# Mutating a nanobody against a VRR-NUC domain-containing protein

The target, a VRR-NUC domain-containing protein from Gammaproteobacteria: MNFKEYIERKVPFRPAISQVCTVALQAPIKVPRRIRKKIAGDRVETTIEVALKQFTASLFFESVDEALEWRSPLKAEPNYNRSSQKALLGDPTTRPKRFGSAIQPFWPRPSSLAPDLVVVEYRQEPFEIENVFAAVEIKFPGDWVKQTQINDYARLMRPKTGANREKIGREKVALLRVPEDCTGSETDNRRPPTSKGAKSRR

The starting nanobody (VHH): QVQLQESGGGLVQAGGSLRLSCAASGSISSIIMMGWYRQAPGKQRELVAVILSKRIFYADSVKGRFTISRDNAKNTVYLQMDSLRPEDTAVYYCNALGDGPLFQSYWGQGTQVTVSS

In silico complex, binder last:
Amino acid sequence: MNFKEYIERKVPFRPAISQVCTVALQAPIKVPRRIRKKIAGDRVETTIEVALKQFTASLFFESVDEALEWRSPLKAEPNYNRSSQKALLGDPTTRPKRFGSAIQPFWPRPSSLAPDLVVVEYRQEPFEIENVFAAVEIKFPGDWVKQTQINDYARLMRPKTGANREKIGREKVALLRVPEDCTGSETDNRRPPTSKGAKSRR
Amino acid sequence: QVQLQESGGGLVQAGGSLRLSCAASGSISSIIMMGWYRQAPGKQRELVAVILSKRIFYADSVKGRFTISRDNAKNTVYLQMDSLRPEDTAVYYCNALGDGPLFQSYWGQGTQVTVSS
């Protein structure tokens, strides 16, 4: 299975996701960051501008979710405990729980995971792993795909019991590359295509 | 369904200003985001600005020169374009994202903006 076919089968709502990712690519929130570097033997403090593309995408997905009274099928960086696999639920319970301000990036603890985007099956229900259709890793230009990260998401998404739990966990993980996997989104008003035989509930 | 009607395009000299308008009609209560994109000849369509609830995003190339705003009473979004440059020449498209089952994207027909040197 090539990446394009895999993503199309696993990531519904492609027009909306593609627009958010395009906004994040082309209009990222930028923050100043002080760095120290060595110039001609001297240590010099300077300020650079850092573009926060993933944070921008997450903020956008969260803004959509808020506009939908936290009943969007698209959950920005929901946090899960690695061991218990329980979601950290906000109020209402369809809202991802946050530990920082809306402006600052949320960084999960080593004991937890937060996929970039989660697509749920049932919008009216909490985003527990049983309600997760896909855990999506979003990669912007210059980002690196780590197999350990993909493996961690697959392990997170496993049912707690069952003979096929490892396979089910792996099948929930998707990779979306910006802009390469954002095809058909800006001109397509229809449901994203379901490629071959993979079945999703919505 | 949502219908989008753009207006306000035209020819302007560099350094000038234009104001684009986009009026939305139809199932407007389902709209969660509106914005402007542009496409120059031989280039891909690119973001200009979007407005979602209280959040506004601008492309770097227009930040500080363009201002997006919304009039909720008229269901209209505006793009105020100041300090126009020849590279702003493009067809400008209004866009709306709906909250329907498919999160459908709606586009206007486009309005030509031409900035002469």
């Amino acid at each position: 299975m090539n990446f394009k076919e895999y993503i199309e089968r696993k990531v519904p709502f492609r027009p909306a996701i593609s627009q958010v990712c395009t906004v994040a690519l082309q209009a990222p929130i930028k923050v100043p960051r002080r760095i120290r570097k060595k110039i001609a033997g001297d240590r010099v403090e300077t300020t650079i501008e850092v573009a926060l593309k993933q944070f921008t995408a997450s903020l956008f997905f969260e803004s959509v979710d808020e506009a939908l009274e936290w009943r969007s099928p698209l959950k920005a960086e929901p946090n899960y405990n690695r061991s218990s696999q329980k979601a950290l639920l906000g109020d209402p319970t369809t809202r991802p729980k946050r530990f920082g301000s809306a402006i600052q990036p949320f960084w999960p603890r080593p004991s937890s995971l937060a996929p970039d985007l989660v697509v749920v099956e049932y919008r009216q229900e909490p985003f527990e792993i049983e309600n997760v259709f896909a855990a999506v890793e979003i990669k912007f230009p210059g980002d690196w795909v780590k197999q350990t990260q993909i493996n961690d998401y697959a392990r997170l998404m496993r049912p707690k019991t069952g003979a096929n739990r490892e396979k089910i966990g792996r099948e929930k993980v998707a990779l979306l590359r910006v802009p390469e996997d954002c095809t058909g989104s800006e001109t397509d008003n229809r449901r994203p295509p379901t490629s071959k035989g993979a079945k999703s509930r919505r | 369904q949502v219908q989008l009607q753009e207006s306000g395009g035209g020819l302007v000299q560099a350094g000038g200003s234009l104001r684009l308008s986009c009026a939305a009609s139809g199932s407007i209560s389902s709209i969660i985001m509106m914005g402007w994109y542009r496409q120059a000849p031989g280039k891909q369509r690119e973001l200009v600005a979007v407005i979602l609830s209280k959040r506004i995003f601008y492309a770097d190339s227009v930040k500080g020169r363009f201002t997006i705003s919304r009039d909720n009473a008229k269901n209209t979004v505006y793009l105020q374009m100041d300090s126009l440059r020849p590279e702003d020449t493009a067809v400008y498209y209004c866009n709306a994202l709906g909250d329907g089952p498919l999160f459908q994207s709606y586009w206007g027909q486009g309005t030509q903006v031409t900035v002469s040197s």

The site is largely helical. Target residues Ala16, Gln19 and Val23 lie on one helical stretch and Leu59, Phe60, Ser63, Val64 and Leu68 on another, with Phe13, Pro73 and Arg123 in loops. The nanobody meets them with its CDR loops and part of its framework. Numbering runs sequentially along each chain.

All structures and effects on binding here are computed predictions, not measurements. Each design mutates the current lead, the best design so far, and is compared with it.

## Design 1: P101E

The first mutation modeled is P101E, and it appears to leave binding unaffected. In CDR3, Pro101 hydrogen-bonds through its backbone to target Arg123. Glutamate only grazes that residue and a few others, so the bond seems dispensable. The starting sequence remains the lead.

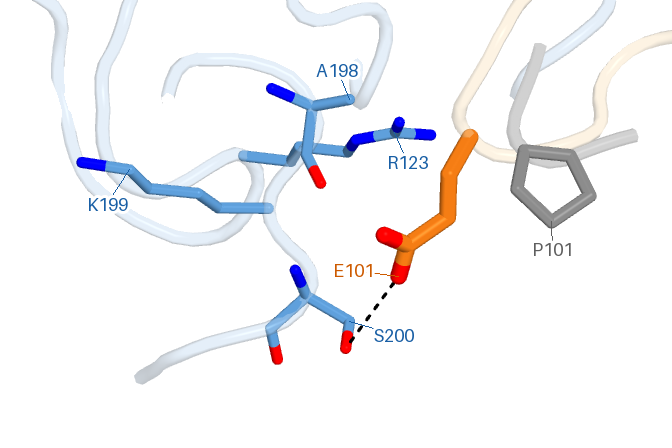
P101E beside target Arg123, Lys199 and Ser200, with the old side chain gray, the new one orange and target residues blue. In every panel, a dashed line is a polar contact in that particular model; the text follows the consensus of the predictions, so the two can differ.

## Design 2: R55F

Variant R55F shows essentially no change in predicted affinity. Arg55, in CDR2, rests on target Leu59 and hydrogen-bonds to Ser63. Phenylalanine lies against both, perhaps making up in packing for the lost bond. The lead is unchanged.

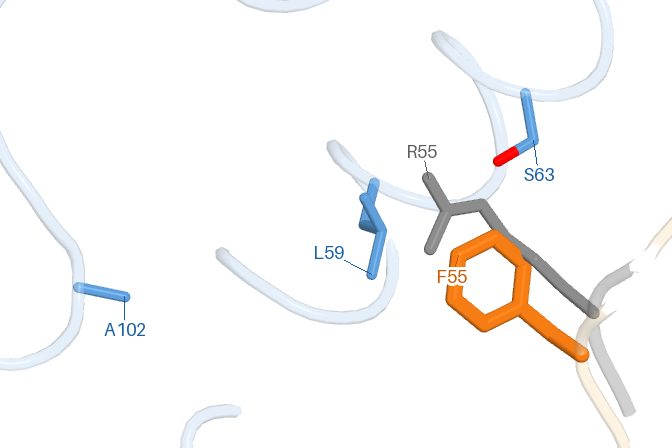
R55F with target Leu59 and Ser63.

## Design 3: L52Y

Predicted binding for L52Y is far weaker than for the current lead. Leu52, in CDR2, nestles against target Phe60, Ser63 and Val64. With tyrosine, no reliable binding arrangement emerges, possibly because the ring is too large for the space. Leucine stays.

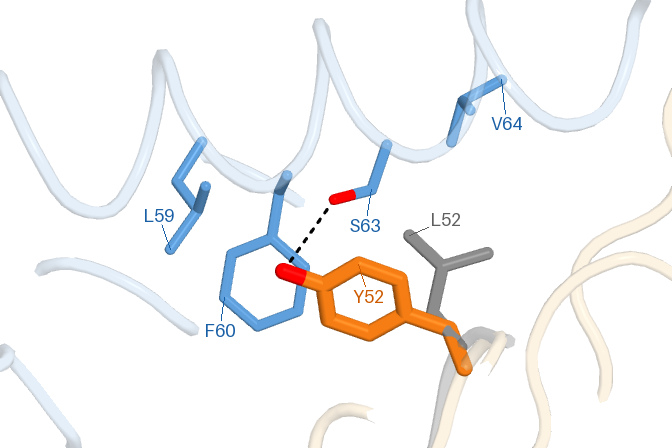
L52Y with target Leu59, Phe60, Ser63 and Val64.

## Design 4: N95W

When N95W is modeled, it appears to impair binding. Asn95, at the base of CDR3, hydrogen-bonds to target Gln19. The mutant cannot be placed with confidence, and a bulky indole is presumably a poor substitute for a small amide here. Asparagine is retained.

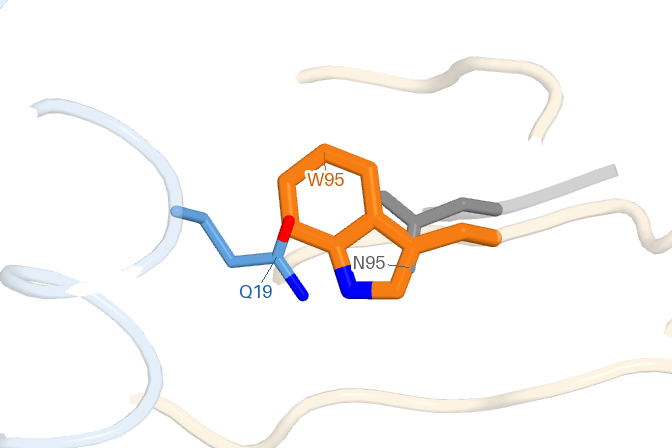
N95W with target Gln19.

## Design 5: R55I

Variant R55I brings a predicted gain in affinity. Isoleucine gives up arginine's contact with target Leu59 and its hydrogen bond to Ser63, which it now only brushes. These contacts do not explain the gain. R55I becomes the current lead.

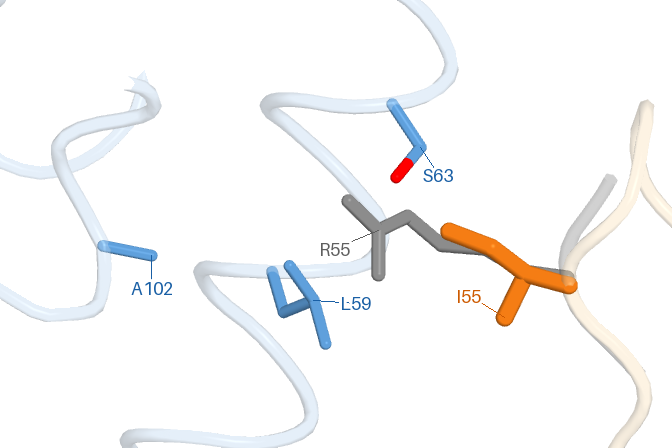
R55I with target Leu59 and Ser63.

## Design 6: L102D

Computed binding for L102D is about level with the current lead. Leu102, in CDR3, lies against target Asn189, Arg190 and Arg191, whereas aspartate just skims Phe13. The leucine's contacts seem to count for little. The mutation is not kept.

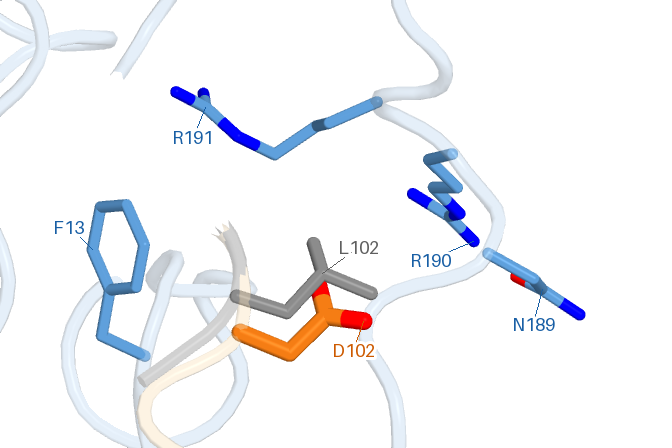
L102D with target Phe13, Asn189, Arg190 and Arg191.

## Design 7: F57N+S105T

Modeled together, F57N+S105T appear to enhance binding. In CDR2, Phe57 covers target Val23, Thr56 and Phe60. Asparagine keeps the Phe60 contact and adds a hydrogen bond to the backbone of target Ala27. In CDR3, threonine replaces Ser105's hydrogen bond to target Gln19 with packing.

Anchoring an amide to the backbone could be useful, but neither mutation is tried alone, so the credit cannot be assigned. Both join R55I in the new lead.

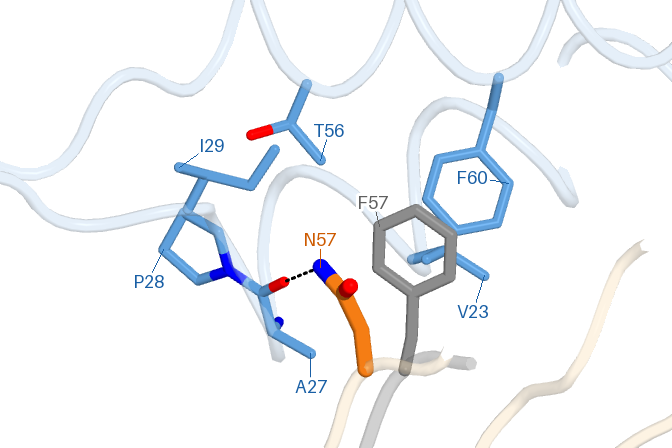
F57N with target Val23, Ala27, Thr56 and Phe60.

## Design 8: L52P+L102F

Variant L52P+L102F shows a large loss in predicted affinity. In the lead, Leu52 sits on target Phe60 and Ser63, while Leu102 now only brushes Phe13 and Arg123. The mutant has no dependable modeled complex. Proline could distort CDR2 and remove useful packing, though phenylalanine may share the blame. Neither is kept.

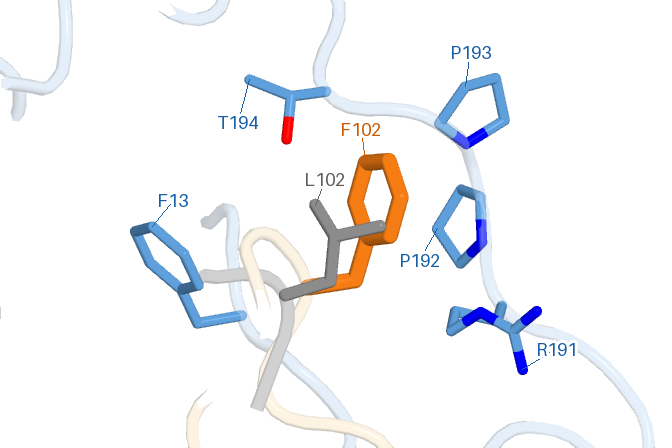
L102F with target Phe13, Arg191 and Pro192.

## Design 9: L52Y+L97Y

Expected binding for L52Y+L97Y falls far below that of the current lead. Leu52 contacts target Phe60 and Ser63, and Leu97, in CDR3, contacts target Ala16. With two tyrosines, the nanobody's placement is uncertain. L52Y alone already gives a large predicted loss, so this says little about position 97. Both leucines stay.

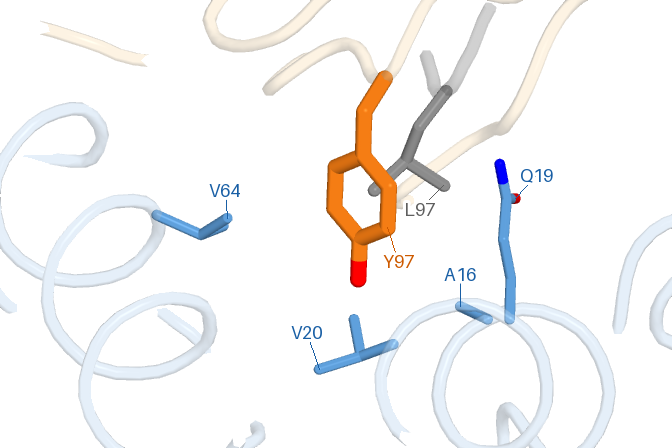
L97Y with target Ala16, Gln19, Val20 and Val64.

## Design 10: Y58K+P101F

The next pair modeled is Y58K+P101F, and it appears to impair binding severely. Lysine at CDR2 position 58 grazes target Ala27 just as tyrosine does, and Phe101 preserves the backbone hydrogen bond to target Arg123. The contacts neither explain the loss nor point to either mutation. The lead stands.

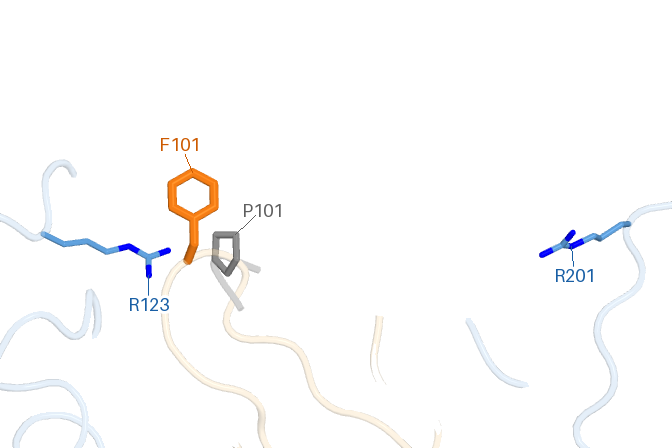
P101F with target Arg123 and Arg201.

## Design 11: I55E

Variant I55E leaves predicted affinity about the same. In the current lead, Ile55 leans on target Leu59 and Phe60, and glutamate does likewise, presumably through its methylene groups. The position evidently need not be hydrophobic. Isoleucine remains.

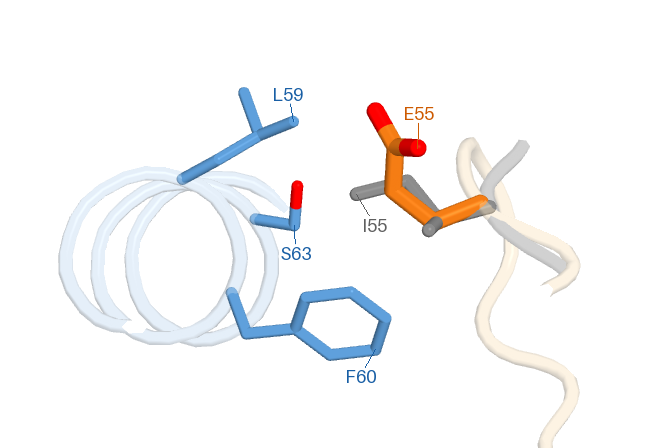
I55E with target Leu59, Phe60 and Ser63.

## Design 12: L102A

Modeled binding for L102A roughly matches the current lead. Leucine makes only glancing contact with target Phe13 and Arg123, and alanine with Phe13 alone. Like the aspartate variant, this suggests that the side chain contributes little. The lead is unchanged.

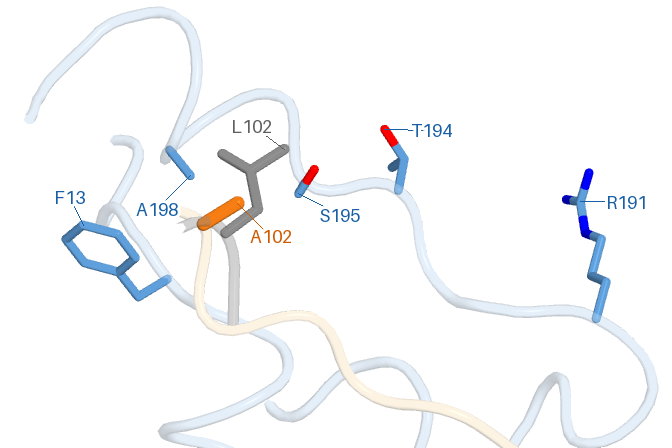
L102A with target Phe13, Arg191 and Thr194.

## Design 13: F103Y

In the model, F103Y appears to weaken binding. Phe103, in CDR3, occupies a hydrophobic pocket formed by target Phe13, Ala16, Val64, Leu68, Pro73 and Leu74. Tyrosine gains a hydrogen bond to target Ser72 and touches Arg123, but loses Val64 and Leu74.

The hydroxyl probably shifts the ring away from its nonpolar partners, at a cost the new bond does not repay. Phenylalanine is retained.

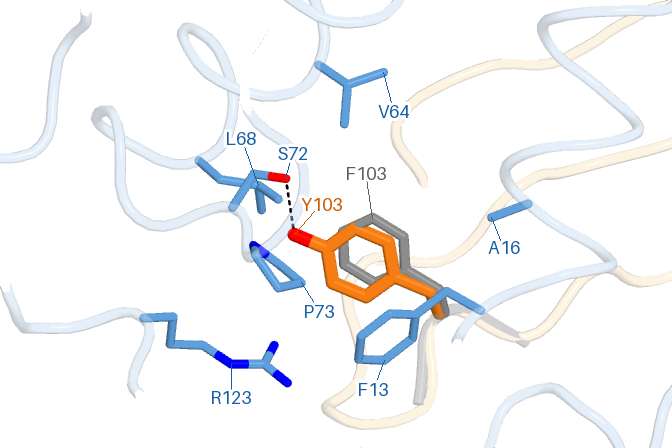
F103Y with target Phe13, Ala16, Val64, Leu68, Ser72 and Pro73.

## Design 14: D99Y

Variant D99Y gives a gain in computed affinity. Asp99, in CDR3, places a charged group by the hydrophobic target Leu68. Tyrosine keeps that contact, extends to Pro73 and hydrogen-bonds to target Arg123. A ring with a polar tip plausibly suits a nonpolar surface bordered by arginine. D99Y is added to the lead.

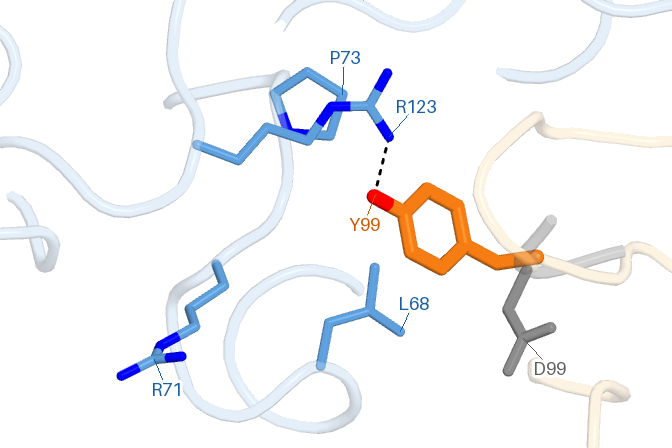
D99Y with target Leu68, Arg71, Pro73 and Arg123.

## Design 15: P101R

Predicted binding for P101R is about equal to that of the current lead. Arginine loses proline's backbone bond to target Arg123 and finds no lasting partner, while the nanobody's Tyr99 gains packing against Arg123. With either charge tolerated, position 101 seems to matter little for contact. Proline stays.

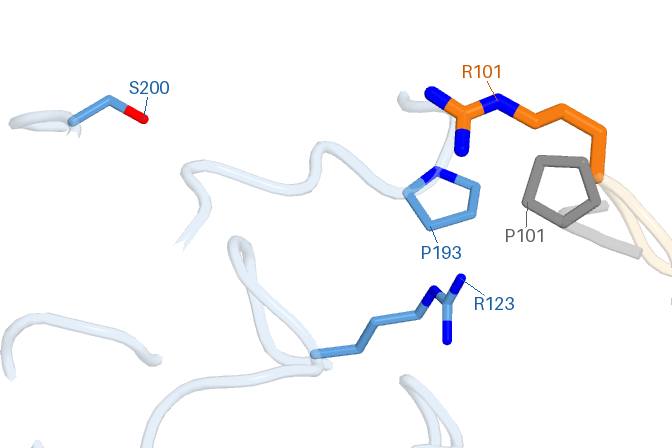
P101R with target Arg123, Pro193 and Ser200.

## Design 16: N57Q

Modeling N57Q suggests that binding is largely unaffected. Glutamine, one methylene longer, keeps both the hydrogen bond to the target's Ala27 backbone and the contact with Phe60. The nanobody's Tyr99 also gains packing against target Arg123. Either amide appears to serve, and asparagine is kept.

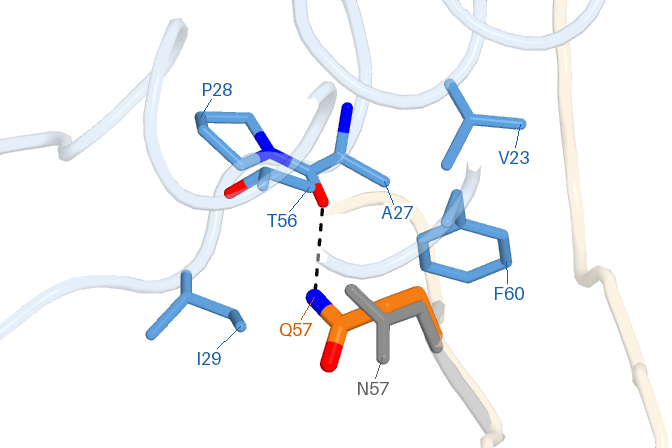
N57Q with target Val23, Ala27, Thr56 and Phe60.

## Design 17: Y99L

Variant Y99L shows a large drop in predicted affinity. Leucine still touches target Leu68 but loses tyrosine's contact with Pro73 and its hydrogen bond to Arg123. The nanobody also shifts on the target, and its Asn57 parts from target Phe60. Hydrophobicity alone seems insufficient, since leucine, like aspartate, lacks tyrosine's reach. Tyr99 stays.

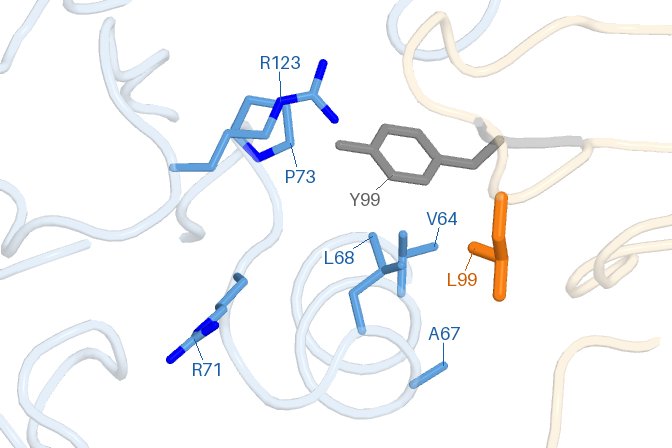
Y99L with target Leu68, Arg71, Pro73 and Arg123.

## The final design

The best design overall is design 14, which carries R55I+F57N+D99Y+S105T. It is predicted to bind far better than the starting nanobody, and its interface is modeled with confidence.

Its sequence: QVQLQESGGGLVQAGGSLRLSCAASGSISSIIMMGWYRQAPGKQRELVAVILSKIINYADSVKGRFTISRDNAKNTVYLQMDSLRPEDTAVYYCNALGYGPLFQTYWGQGTQVTVSS

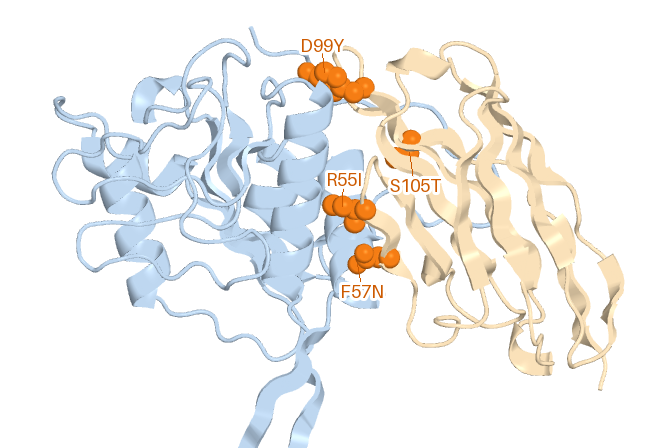
The whole final complex, with the target pale blue, the nanobody pale orange and the side chains that differ from the start as orange spheres.

## What the target wants from a binder

The predictions favor nonpolar packing on the helices, supported by a few well-placed hydrogen bonds. In CDR3, they favor phenylalanine at 103 for the target's hydrophobic pocket, tyrosine at 99 to span target Leu68, Pro73 and Arg123, and asparagine at 95 to pair with target Gln19.

In CDR2, they favor leucine at 52 against target Phe60 and Ser63. Either asparagine or glutamine at 57 reaches the target's Ala27 backbone, although the predicted gain from Asn57 is seen only together with Thr105. At 55, isoleucine is preferred to arginine, and glutamate does about as well.

The nanobody's Ile32, Met33, Leu47, Val50 and Leu97 add packing in the final model, and its Asp60 forms a salt bridge with target Lys30, but none is mutated alone. Positions 101 and 102 accept the single substitutions tried, without predicted benefit.

The predictions argue against tyrosine at 52 or 103, tryptophan at 95 and leucine at 99, and against the pairs L52P+L102F and Y58K+P101F. On this surface, an extra hydrogen bond seems worthwhile when it adds to the packing, as with Tyr99, and costly when it displaces packing in the pocket, as with Tyr103.